# A minibinder against a Knr4/Smi1-like domain

The target, a Knr4/Smi1-like domain-containing protein from Bacillota: MEFKDGSIIYPLPDDTLLSEKEGKWRINLPETYKEFIKKYNGGTPIKDSFKCNSHVYAIDRFLCILKVTGERDDEYYDIGVVRTQLDERIVFDENLVGTELLPIAVLFAGDFVCLDYRNNVEEPVVCVWNHEESSDLNPITYIVSNSFEEFLNMLTE

The starting 90-residue minibinder: SARLKGEVYMRVLFDLAEENGVDQRELQKQLKDYFEEIENVPEENLREKMEGSPFVKEIKKELGFEDLDDIVDLLIHLFKRQMAYSGVRR

Predicted starting complex, target first:
């Protein structure tokens, strides 16, 4: 899988950092996603296009997982930072401990690709979270694929 | 054409691209490139900047907008969203 030169964000996460995030987010990251992020943290893919909800989306960038954010220009590509920015717009139940939608890529004009844990906390599906249609405690999403591996395989130029 | 009041701007963009045979992927890439070129233009100057842009006038034509104000309203909305979620600290 090819990425734009210089788009990958360093340092790359290791298994210790990923395990720490799984604990904090109270989810299991798919093994294919962990293998992906350890190699291509925050990268902009060359094959960036996919269909969802009868539309063609282009990935601006995969989000990254960083140990430390506060003193770098690219901190707003960090998944944790994005979760904080989106706040209750990616939450269905304010009383839930854990994560329902985990943003993993930013799309043109502020939509996001998410791992969607609502129906299976161990095997998430992939969806697009729609910025304009969503509101606090009422996220609006459209299914893309049944797994992260399937999502990667559907990407085209 | 009518003002875009109350519309979902990304849906309008997608629908007009499809209706006019404009490639949706290439359109998003062109808009992203244009927004990067003007990323430092102050908000109060965005409308004037876009109204004078040959690129914006071409997009207006390709998407079938009758009114320059409507395409500029659309693009200002999308620009603000893109800059807010670009991931780079301003």
């Amino acid at each position: 899988m090819e990425f734009k030169d210089g788009s990958i964000i360093y340092p790359l996460p290791d298994d210790t950092l990923l395990s720490e995030k799984e604990g904090k987010w109270r989810i299991n990251l798919p093994e294919t996603y962990k293998e992906f992020i350890k190699k291509y943290n925050g990268g902009t893919p060359i094959k960036d296009s996919f269909k969802c909800n009868s539309h063609v989306y282009a990935i601006d960038r995969f989000l990254c997982i960083l140990k430390v954010t506060g003193e770098r220009d690219d901190e707003y590509y960090d998944i944790g930072v994005v979760r904080t920015q989106l706040d209750e717009r990616i939450v269905f139940d304010e009383n839930l401990v854990g994560t329902e939608l985990l943003p993993i890529a930013v799309l043109f004009a502020g939509d996001f690709v998410c791992l969607d844990y609502r129906n299976n906390v161990e095997e998430p599906v992939v969806c697009v979270w729609n910025h304009e249609e969503s509101s606090d405690l009422n996220p609006i999403t459209y299914i893309v694929s049944n797994s992260f591996e399937e999502f990667l395989n559907m990407l085209t130029e | 054409s009518a003002r875009l009041k109350g519309e979902v701007y990304m849906r309008v963009l997608f629908d007009l691209a499809e209706e006019n045979g404009v490639d949706q992927r290439e359109l998003q890439k062109q808009l992203k490139d244009y927004f990067e070129e003007i990323e430092n233009v102050p908000e109060e100057n965005l409308r004037e900047k876009m109204e004078g842009s040959p690129f914006v006038k071409e997009i207006k034509k390709e998407l079938g907008f009758e009114d320059l104000d409507d395409i500029v309203d659309l693009l200002i909305h999308l620009f603000k969203r893109q800059m807010a979620y670009s991931g780079v600290r301003r």

On the target, the site spans strand residues H55 to D60, the hydrophobic F108 and A109, the acidic E132 and E133, and Y76 and Y77. The binder meets it with helices 2, 3 and 6 and nearby loops. Nothing here was measured: all structures and outcomes come from a prediction model. Every swap is in the binder, and each design is compared with the parent sequence, the best so far.

## Helices 2, 3 and 6

Y9R/F14G/D15N/Q28R ranks far lower than the parent sequence. R9 gains a salt bridge to the target's E132, but G14 gives up phenylalanine's contact with target H55 and Y57, and R28 no longer reaches target A58 or F108. These losses may outweigh the new charge pair, though no swap is isolated.

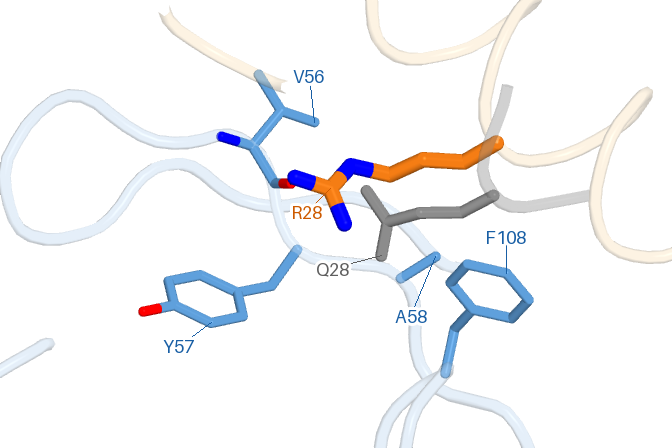
Q28R beside target V56, Y57, A58 and F108, with the old side chain gray, the new one orange and target residues blue. These views use one predicted model apiece and draw its polar contacts as dashes; the discussion ignores those that don't recur across predictions.

Q24R/A84I/Y85H/V88A scores far below the parent sequence. Originally, Q24 hydrogen-bonds to the target's V56 backbone, Y85 rests against target L86, G110, F112 and H131, and V88 against target Y77. The variant cannot be placed reliably, so the cause stays open.

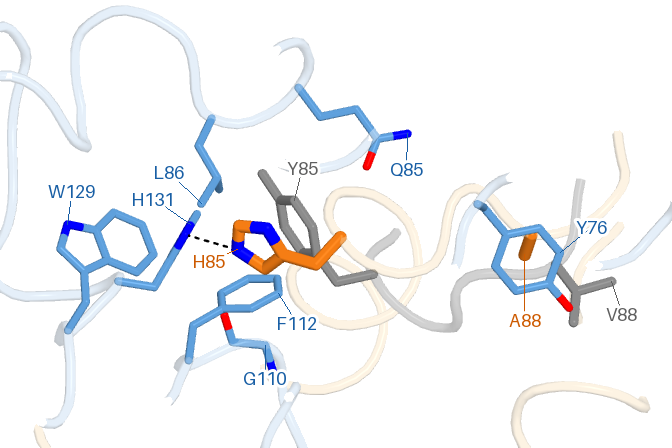
Y85H/V88A with target Y76, Q85, L86, G110, F112, W129 and H131.

Q24M/Q28I/L31V/R81Q ranks worse. Q81 adds a hydrogen bond to target E132, and V31 still meets target F108. M24 and I28 keep nonpolar contact but cannot hydrogen-bond to the target's backbone at V56 and A58. Exposed backbone along a strand favors polar partners, which may explain the decline.

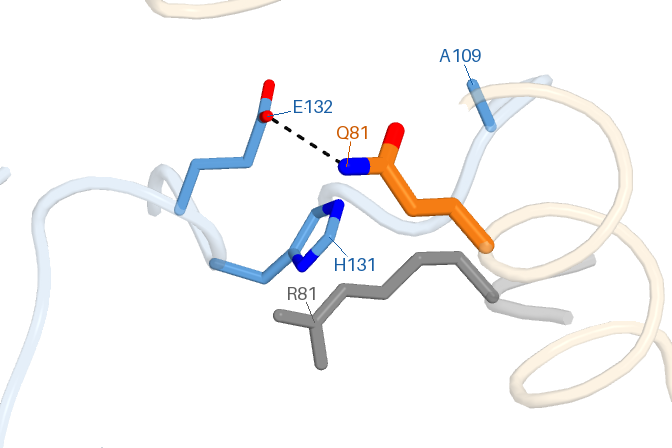
R81Q with target A109, H131 and E132.

## The loop before helix 2, and helix 6

V8G is predicted to be advantageous and becomes the parent sequence. Valine lay against target E132, whereas glycine hardly reaches it. The contacts do not explain the gain, although a branched hydrophobe may be a poor neighbor for that acid.

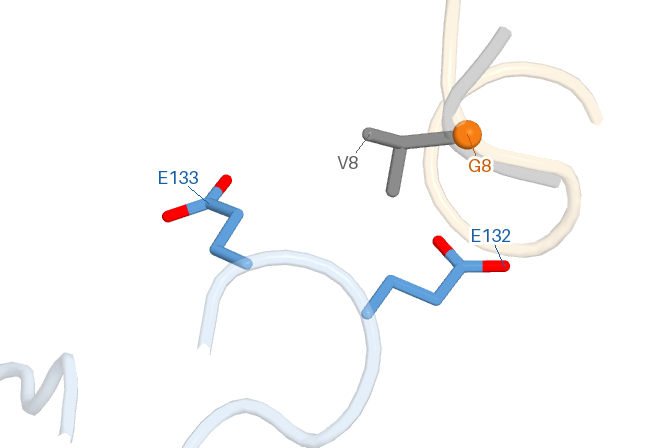
V8G with target E132 and E133.

Y85I ranks about level, so the parent sequence stays. Isoleucine trades tyrosine's broad contact, including target L86, F112 and H131, for a smaller patch on target V106 and G110. The binder's R81 gains a hydrogen bond to the G110 backbone, while its S86 loses one to target Y77. An aromatic ring appears dispensable here.

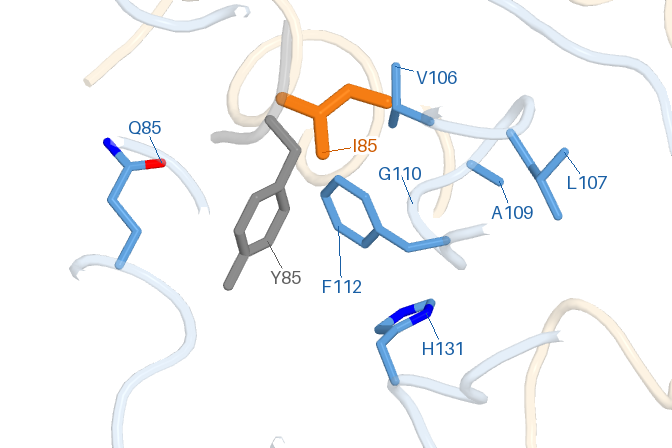
Y85I with target Q85, V106, L107, A109, G110, F112 and H131.

## Around target H55 and E132

G8K/F14M/Q24E/I71A scores above the parent sequence and replaces it. K8 lies along target E132 and hydrogen-bonds to its backbone, which the binder's R11 now also engages through its own backbone. M14 keeps contact with target H55 but leaves Y57. E24 retains the bond to the target's V56 backbone and adds one to H55, as does the binder's D15. A71 makes no lasting target contact. The richer polar network plausibly helps, but no single swap can take the credit.

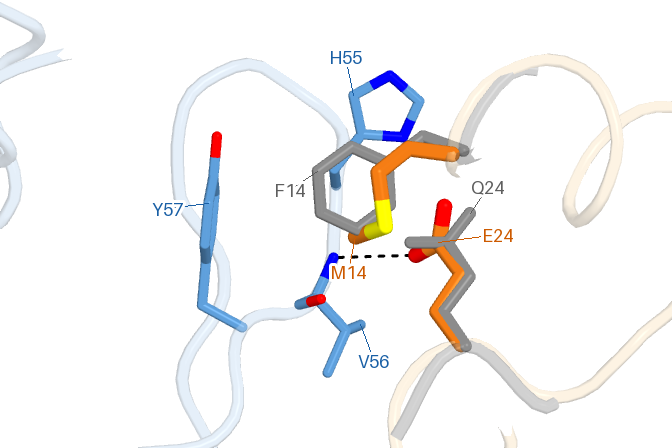
F14M/Q24E with target H55, V56 and Y57.

## Around target F108 and E133

Q82P is predicted to be severely damaging. Q82, in helix 6, lies against target F108 and hydrogen-bonds to target D60 and the A109 backbone. Proline cannot reproduce those bonds and tends to distort helices, and the variant has no trustworthy placement.

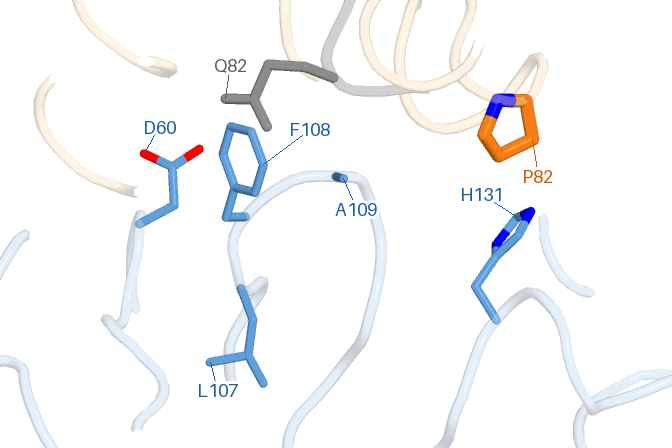
Q82P, laid onto the earlier design's pose, with target D60, L107, F108, A109 and H131.

Q82I also ranks far worse, again without a reliable binding mode. Isoleucine fits a helix better than proline but likewise lacks the side-chain amide. This suggests that glutamine's hydrogen bonds matter and hydrophobic bulk cannot replace them.

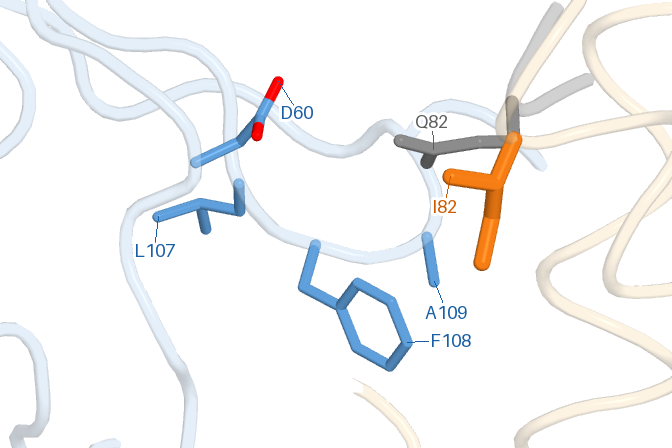
Q82I with target D60, L107, F108 and A109.

R11S is predicted to be tolerated, with no real gain, and is not kept. The salt bridge to target E133 disappears while the backbone hydrogen bond to target E132 survives, so that charge pair seems to contribute little.

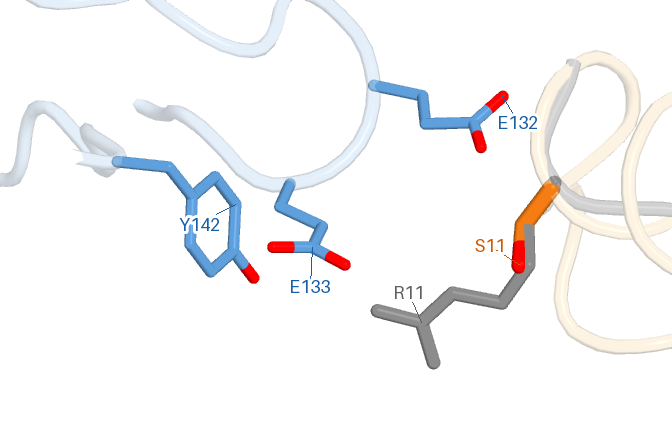
R11S with target E132, E133 and Y142.

With F35L, the design is predicted to bind far worse. Leucine in helix 3 still touches target F108, and the binder's L78 now does too. The bridge from R11 to target E133 goes, but R11S suggests that is minor. The contacts leave the drop unexplained; perhaps phenylalanine fits F108 more closely or supports the binder's fold.

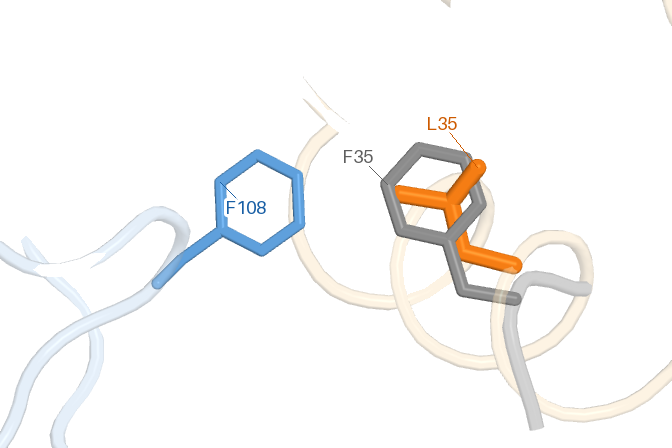
F35L with target F108.

## The flanks and the binder's tail

D15E/R25E/L31I/Y85L ranks far lower, and its position on the target is uncertain. In the parent sequence, D15 bonds to target H55, R25 pairs with target D48, L31 meets target F108, and Y85 sits by target F112. Glutamate at 25 could repel D48, but any of the swaps may contribute.

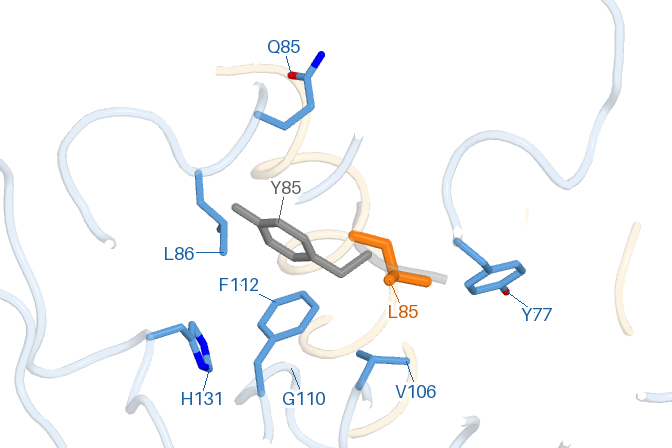
Y85L with target Y77, Q85, L86, V106, G110, F112 and H131.

L13D/E18A/Y85W/R89P scores far below the parent sequence. W85 spreads onto target V82, Q85 and V106, and A18 gives up only a glancing contact. However, P89 loses the tail's backbone bond to target D73 and its contact with Y76, and D13 puts a charge near target F108. The binder's M10 and R11 also lose their backbone bonds to target E132. The larger ring evidently does not offset the other changes.

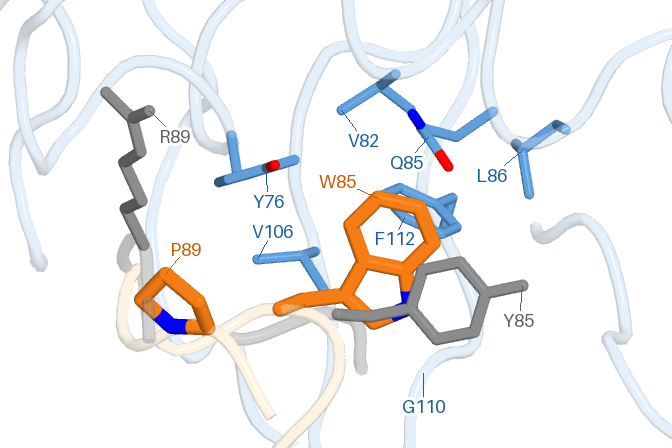
Y85W/R89P with target Y76, V82, Q85, L86, V106, G110 and F112.

## Helix 3 along the target's strands

R25L ranks lower. Arginine forms a salt bridge with target D48 and a hydrogen bond with target S49, whereas leucine only leans on S49 and A58. The binder's Q28 also loses its bond to the target's A58 backbone, and its R81 the bridge to target D111. This acidic corner appears to prefer a long, charged donor.

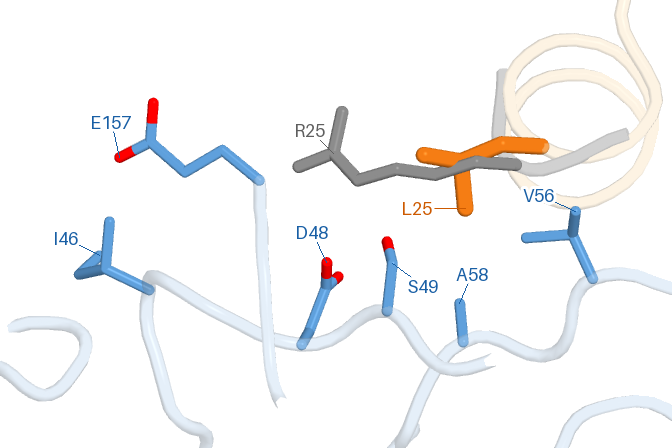
R25L with target I46, D48, S49, V56, A58 and E157.

For Q28F/L31I/K32Y/Q82F, the prediction is far worse binding, with no dependable arrangement of the complex. Aromatics replace Q28, which bonds to the target's strand backbone, and K32 and Q82, which both engage target D60. The result fits the earlier swaps at 82, without isolating that position.

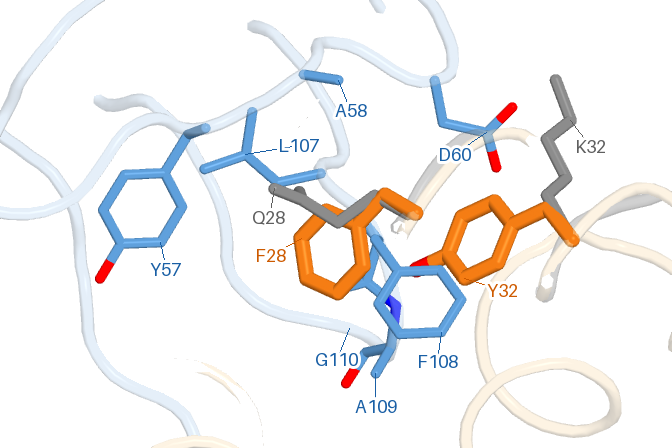
Q28F/K32Y, laid onto the earlier design's pose, with target Y57, A58, D60, L107, F108, A109 and G110.

E7A/R11K/E24R/R25K ranks worse. A7 loses only a faint contact, and K11 drops the seemingly optional bridge to target E133. R24 still bonds to target H55 but not the V56 backbone, while K25 bonds to target S49 and the E157 backbone but misses D48. The binder's M14 and D15 lose their hold on H55, and its Q28 the bond to V56. Keeping a positive charge at 25 thus does not guarantee the same contacts.

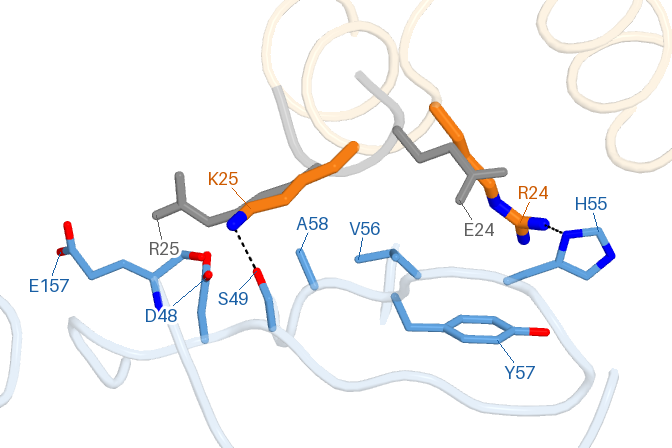
E24R/R25K with target D48, S49, H55, V56, Y57, A58 and E157.

## What the target wants

The best design carries V8K/F14M/Q24E/I71A and ranks far above the start, with a confidently predicted interface: SARLKGEKYMRVLMDLAEENGVDERELQKQLKDYFEEIENVPEENLREKMEGSPFVKEIKKELGFEDLDDAVDLLIHLFKRQMAYSGVRR

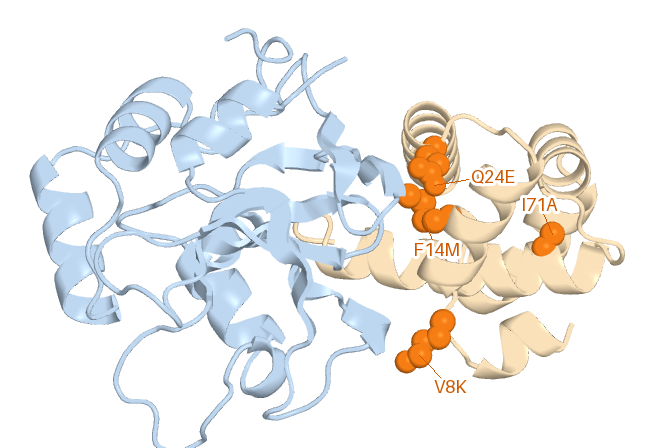
The final complex, with the target pale blue, the binder pale orange and side chains that differ from the start as orange spheres.

The predictions favor hydrophobic contact around target F108, bordered by well-placed polar groups. Single swaps support binder Q82 for target D60 and A109, F35 against F108, and R25 for D48 and S49. Grouped swaps point less firmly to E24 and Q28 along the target's strand, K32 by D60, and backbone bonds from helix 2 to E132 and from the tail to D73.

There is more latitude at binder position 11, which accepts serine, and 85, which accepts isoleucine. At 8, designs with glycine or lysine rank above those with valine. The predictions argue against shrinking F35 to leucine, putting proline at 82, or replacing the polar side chains at 25 and 82 with hydrophobic ones.